Side-chain substitutions in a nanobody against a histidine phosphatase family protein

The target was a histidine phosphatase family protein, possibly a single domain of it: MLRHCGAVARTSAQDGEADRPLTAAGRVQAGLLADILAAYGPAAVLSSPSLRCMETVDPYCRRAGVAVEVVPALSEEGHAEQPGAAAELIKVLVADGTPVIVCTHRPVLPGLLAAVGRDAQPGRDHGELLLPGEFVALHVADGRVAAADRHAPYPTGG

The starting nanobody, numbered sequentially rather than by an antibody scheme: QVQLVESGGGLVQAGDSLRVSCAGSGFLFIIYQMGWFRQAPGKEREFVASINIFGRTDYADSVRGRFTISRDNAESMMYLQMNSLKPEDTAVYYCAARSYSLGSRLREGEVDYWGQGTQVTVSS

Structure prediction before any mutation:
């Protein structure tokens, strides 16, 4: 589960966000992130339709030669319309076991983590959210999450 | 590139059974709602059946109880088992795919990918 890299700020008069691009720093993060994600092996890519999510996964998709699967339920708008939709999708993906990168947004992430139940990362018992460019790698065995690793965003210095 | 390839169509007599298949490639099959539409000569294309990513099905009233949709995610296949066929079922049957949606009925305007179709002809 990946939160998009750094994006340009929105104005208070412009609440529709689908077209906010990554910043220059966010694009650098996305390029570096492609190498980290590739180290986990081949994966399909699911992304929110927002430009900032699409741009976050684009360097990985180009290097790996894979097409992005656009999933409206991963967008903030889709989540607001049907808050359970992304969580139900994650249950299908975990049960199937196909390796997948899921790029989404801050308000969508808590429901996704809750959907994996007690195998979700402990120690985050309130709405602490991933930073832009941060991801959680979920290790699935036998249709269940066996372990989770959190990866800080580049370039945090580790 | 996305492909949906139908097979299994043919000529049968009224009362017979027939199974048509759809093979999907070039996309992550497990996250797509799949369905069948059909078009008889001179008529509009109409919904037949759909199956979502959770296995939940929906059917047009004209086929409910006679047709069964199923999917095999491991093989990226969708099937339509057609029993008790009637001459009114004569049509080209089209495979359809839409990326994940919570809706139960697949609407024609929401389909992302179409197959080329397979002819089913039911003689009286």

All structures and outcomes here reflect a model's predictions, not laboratory measurements.

1. The first mutant, I30S in CDR1 with F54H in CDR2, was predicted to bind far more weakly than the starting design, which remained the baseline. Binder Ile30 had rested against target Leu93 and Asp96, and binder Phe54 against Glu88 and Val92 of the same target helix. The mutant could not be placed reliably. Polar side chains probably suited this partly hydrophobic surface poorly, although neither substitution was tested alone.

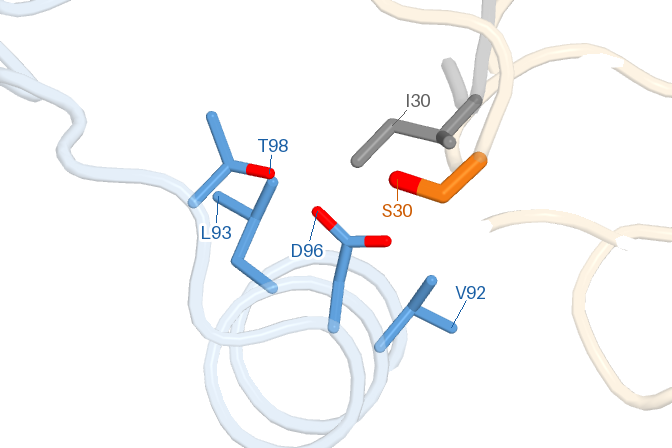
I30S beside target Val92, Leu93 and Asp96, with the old side chain in gray, the new one in orange and target residues in blue. Throughout, dashed lines are the polar contacts of just the one model drawn; some don't hold up in repeat predictions, and the text doesn't count them.

2. Combining I30H with I53M in CDR2 ranked far lower than the baseline. Binder Ile53 had only grazed target Leu89 and Val92, and no dependable complex emerged after the change. Ile30 had again given way to a more polar residue, hinting that its aliphatic contact mattered, though the methionine may have contributed.

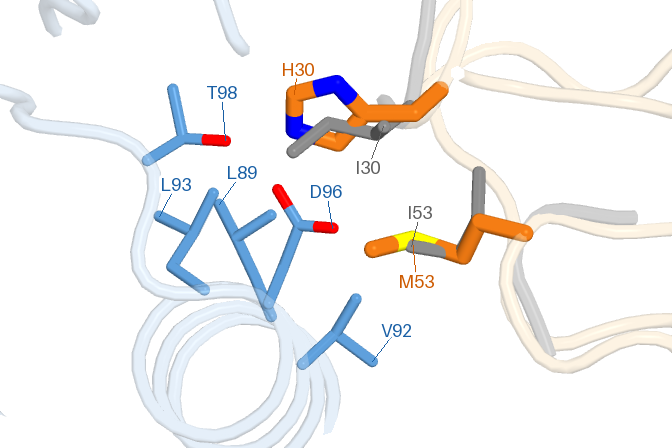
I30H and I53M near target Leu89, Val92, Leu93 and Asp96.

3. G103D, alone in CDR3, was predicted to strengthen binding and entered the baseline. Neither glycine nor aspartate kept a steady contact with the target, so contacts did not explain the gain. Replacing a flexible glycine may have restrained the loop.

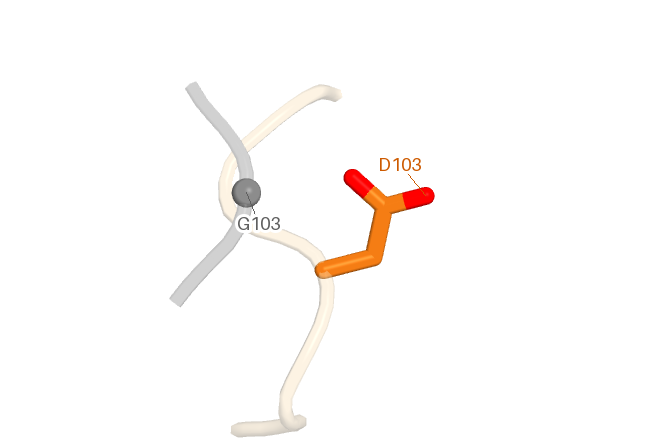
G103D, with no target residue close enough to be drawn.

4. A mutant carrying F27P in CDR1 and Y100V and L102V in CDR3 was expected to be a weaker binder and was set aside. Binder Tyr100 had lain against target Ala73, Ala85 and Leu89 and hydrogen-bonded to the Ala85 backbone; valine reached only Leu89. Binder Val102 preserved leucine's contacts with target Gln82 and Ala85. In CDR1, Pro27 and Leu28 lost touch with target Glu69, although binder Gln1 gained a backbone hydrogen bond to it, and binder Leu28 and Ile30 picked up target Leu46 and Val92, respectively. Either the missing tyrosine or the rearranged CDR1 could have accounted for the decline.

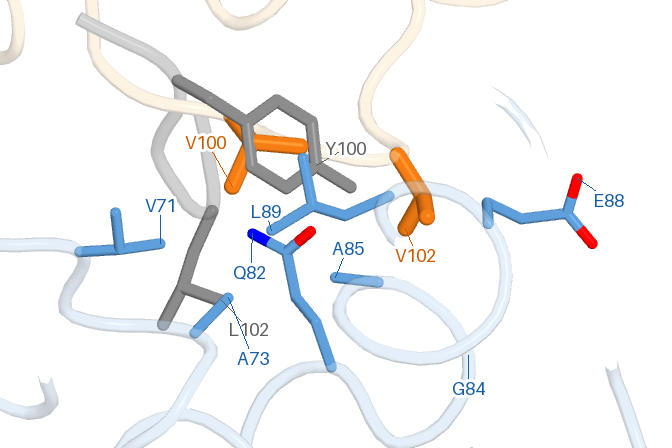
Y100V and L102V near target Ala73, Gln82, Ala85 and Leu89.

5. I53Y with S99L in CDR3 left predicted binding about the same, and the baseline stood. Binder Tyr53 kept isoleucine's contact with target Val92 and extended to Asp96, hydrogen-bonding to both its side chain and its backbone. Binder Leu99 settled against target Val71, whereas serine had merely brushed Val70. Elsewhere, packing was gained at target Glu88, Val92 and Ala95 but lost at Leu93 and Glu69, so the changes may have cancelled out.

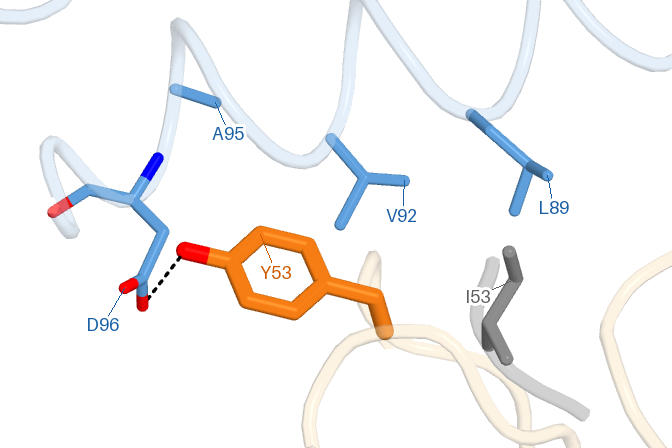
I53Y beside target Leu89, Val92, Ala95 and Asp96.

6. The CDR1 substitutions F27Y, I30T and Y32F were together predicted to weaken binding greatly. No reliable binding geometry was found. In the baseline, binder Phe27 had skimmed target Glu69, and binder Tyr32 had hydrogen-bonded to it. Phenylalanine lacked the hydroxyl for that bond, while threonine at position 30 offered less nonpolar surface to target Leu93. Either loss was a plausible cause.

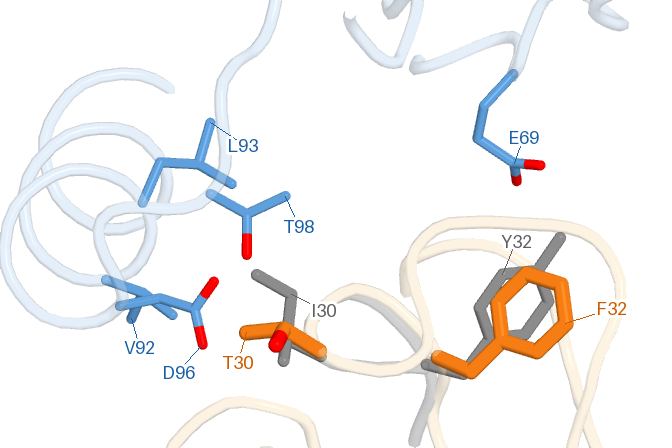
I30T and Y32F near target Glu69, Leu93 and Asp96.

7. The mutant with I53M, Y100D and L102I ranked far lower. Its position on the target was uncertain, leaving only the old contacts as a guide: binder Ile53 on target Val92, Tyr100 on the target's Ala73, Ala85 and Leu89 patch, and Leu102 on target Gln82 and Ala85. A short, charged aspartate facing that nonpolar patch seemed the likeliest liability.

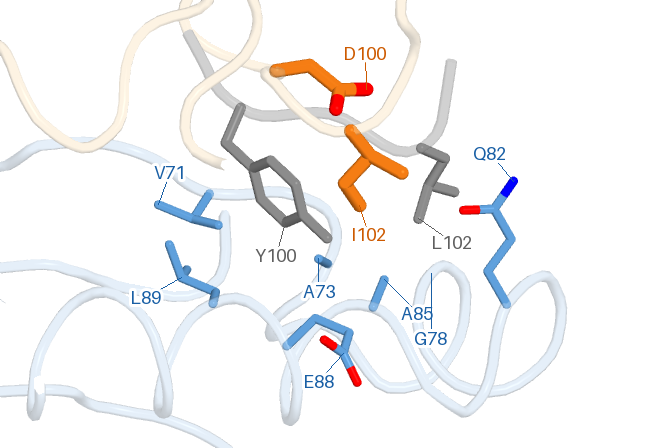
L102I and Y100D, laid onto the earlier design's pose, near target Ala73, Gln82, Ala85 and Leu89.

8. Y100D and L102I, this time with Ile53 retained, were also expected to give a much weaker binder. The complex was again poorly defined, so the methionine was not needed for a steep decline. The cost of burying a carboxylate where the ring had been offered a reasonable explanation, but the effect of L102I could not be separated from it.

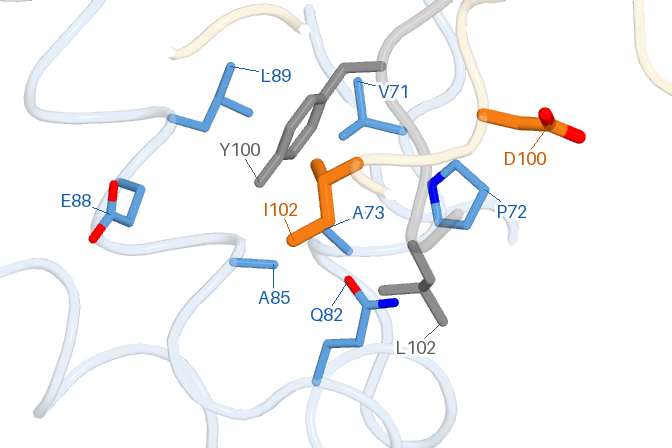
L102I and Y100D near target Val71, Ala73, Gln82, Ala85 and Leu89.

9. I53V, F54Y and L102K were predicted to weaken binding sharply. Binder Tyr54 kept the ring's contacts with target Glu88 and Val92 and added a hydrogen bond to Glu88. However, the binder's shorter Val53 scarcely reached Val92, and its Lys102 kept a backbone hydrogen bond to target Gln82 while losing leucine's packing on Gln82 and Ala85. The lost packing apparently outweighed the added bond.

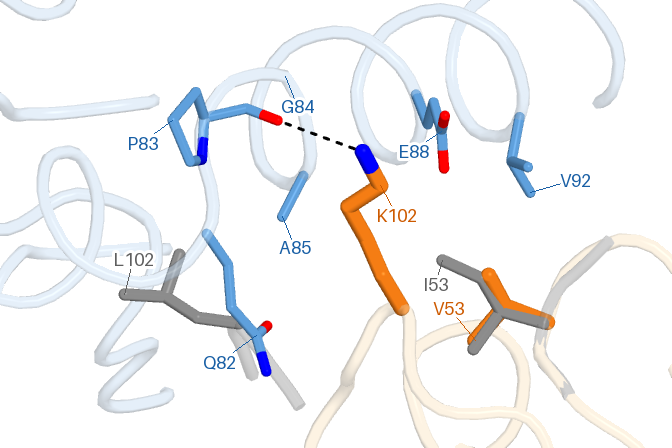
L102K and I53V, with the old binder laid onto the new pose, near target Gln82, Ala85 and Val92.

10. On its own, I53Y ranked far lower than the baseline. Isoleucine had sat against target Val92, but the tyrosine mutant found no convincing placement. Because the same substitution had been tolerated alongside S99L in mutant 5, the larger ring appeared to depend on binder Leu99, perhaps through its hold on target Val71.

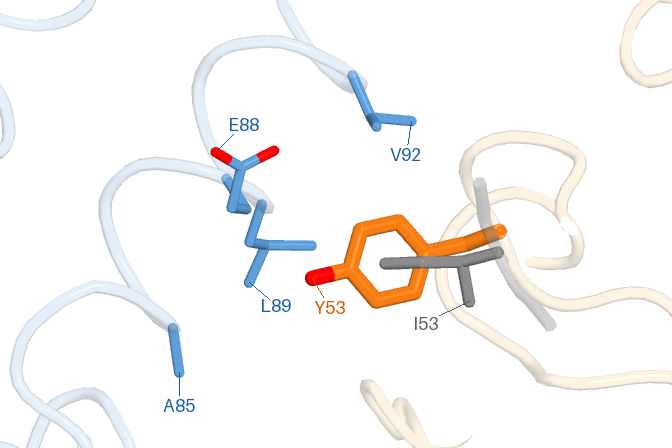
I53Y near target Ala85, Glu88, Leu89 and Val92.

11. Pairing I30L with Y32F was expected to produce a far weaker binder. Binder Leu30 touched target Asp96 but no longer Leu93, and binder Phe32 lay against target Glu69 without the hydrogen bond. The binder's Leu28 also came away from Glu69, and its Ile53 from target Val92. Chemically conservative substitutions thus seemed to unsettle neighboring contacts, though their individual shares were unknown.

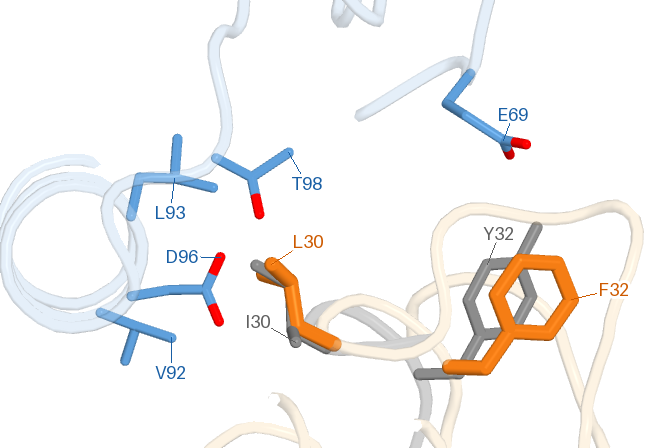
I30L and Y32F near target Glu69, Val92, Leu93 and Asp96.

12. Q33L in CDR1, together with I53Y and S99L, was predicted to strengthen binding, and all three joined G103D in the baseline. As in mutant 5, binder Tyr53 covered target Val92 and hydrogen-bonded to Asp96, while binder Leu99 met target Val71. Binder Phe54 shifted from target Glu88 to Ala95. Only Q33L distinguished the two mutants, yet neither glutamine nor leucine there held a steady target contact. Its benefit in this setting was presumably indirect, possibly through support of the loops.

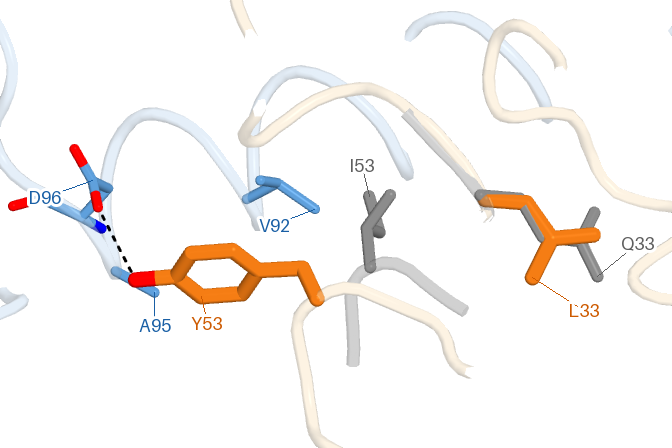
I53Y and Q33L, with the old binder laid onto the new pose, near target Val92, Ala95 and Asp96.

13. Y53R ranked far below this new baseline. Binder Tyr53 had supplied both packing and hydrogen bonds around target Val92 and Asp96, and with arginine no trustworthy arrangement was obtained. A salt bridge to Asp96 was chemically conceivable, but a flexible cation apparently could not stand in for the rigid phenol.

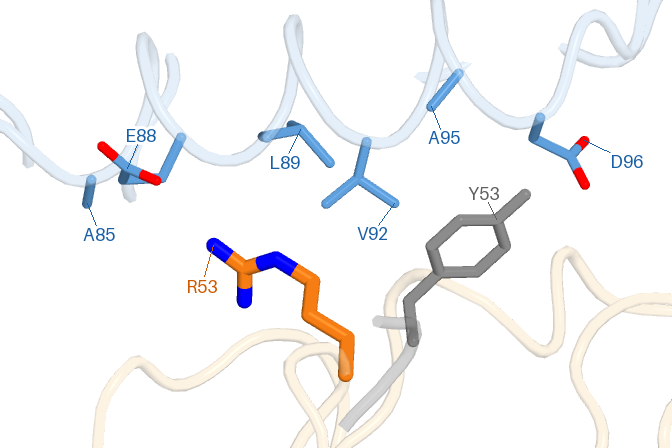
Y53R near target Glu88, Val92, Ala95 and Asp96.

14. With R56N in CDR2 and S104T in CDR3, the nanobody was expected to be a stronger binder, and both substitutions were kept. Neither position engaged the target steadily before or after. Binder Tyr100, however, traded target Glu88 for packing on Val71 and Ala73 and a hydrogen bond to the Ala73 backbone, while binder Leu102 lost a contact with target Gly84. A reseated CDR3 may have explained the gain, which could not be assigned to either substitution alone.

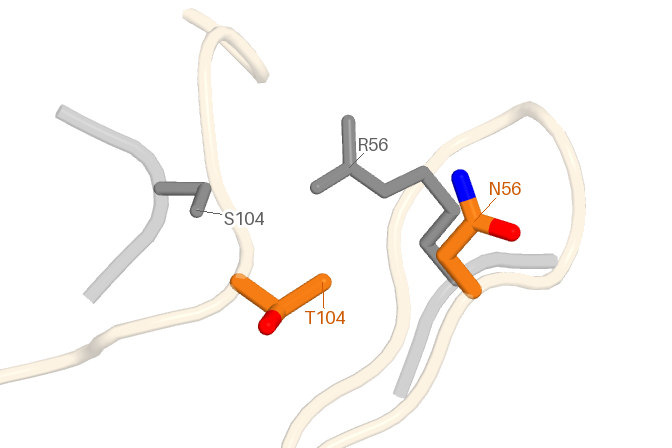
R56N and S104T, with no target residue near enough to be drawn.

15. L28K in CDR1 was predicted to weaken binding severely and was not retained. Lysine preserved the backbone hydrogen bond to target Glu69 and added a hydrogen bond to target Thr98, but gave up leucine's packing against Leu46 on a target strand. As in mutant 9, a new polar contact seemed poor compensation for a hydrophobic one.

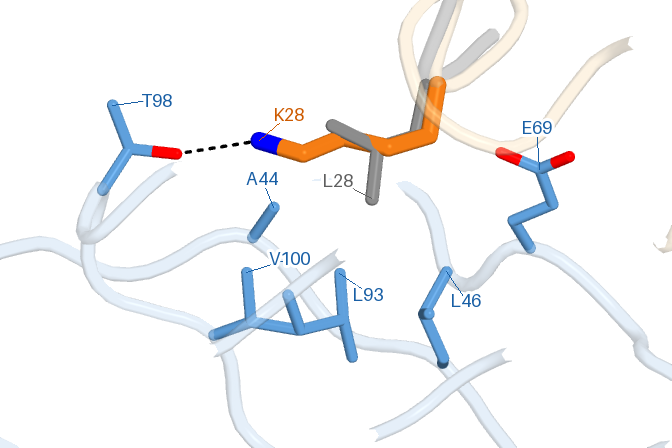
L28K near target Leu46, Glu69 and Thr98.

The best design overall was mutant 14, which carried Q33L, I53Y, R56N, S99L, G103D and S104T and ranked far higher than the start, with a confidently predicted interface: QVQLVESGGGLVQAGDSLRVSCAGSGFLFIIYLMGWFRQAPGKEREFVASINYFGNTDYADSVRGRFTISRDNAESMMYLQMNSLKPEDTAVYYCAARLYSLDTRLREGEVDYWGQGTQVTVSS

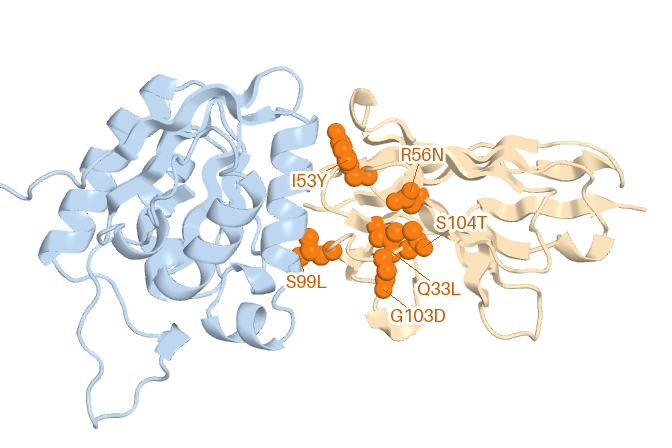
The final complex, with the target in pale blue, the binder in pale orange and side chains that differ from the start as orange spheres.

The predictions favored a binder that covered the target's nonpolar surface and hydrogen-bonded to the acidic residues beside it. In CDR1, this meant aliphatic Leu28, Ile30 and Ile31 over target Leu46, Leu89 and Val92, with Tyr32 bonded to target Glu69. In CDR2, it meant aromatic Tyr53 and Phe54 along target Val92, Ala95 and Asp96, although Tyr53 was part of an improvement only when Leu99 and Leu33 accompanied it. In CDR3, Leu99 and the large ring of Tyr100 covered target Val71, Ala73 and Ala85, while Leu102 ended against target Glu88. Binder Asp103 and the Asn56 and Thr104 pair were favored without steady contacts of their own. The predictions disfavored lysine at binder position 28 and arginine at 53, as well as every combination that replaced Ile30, Tyr32, Phe54, Tyr100 or Leu102, even where lost packing came with a new hydrogen bond.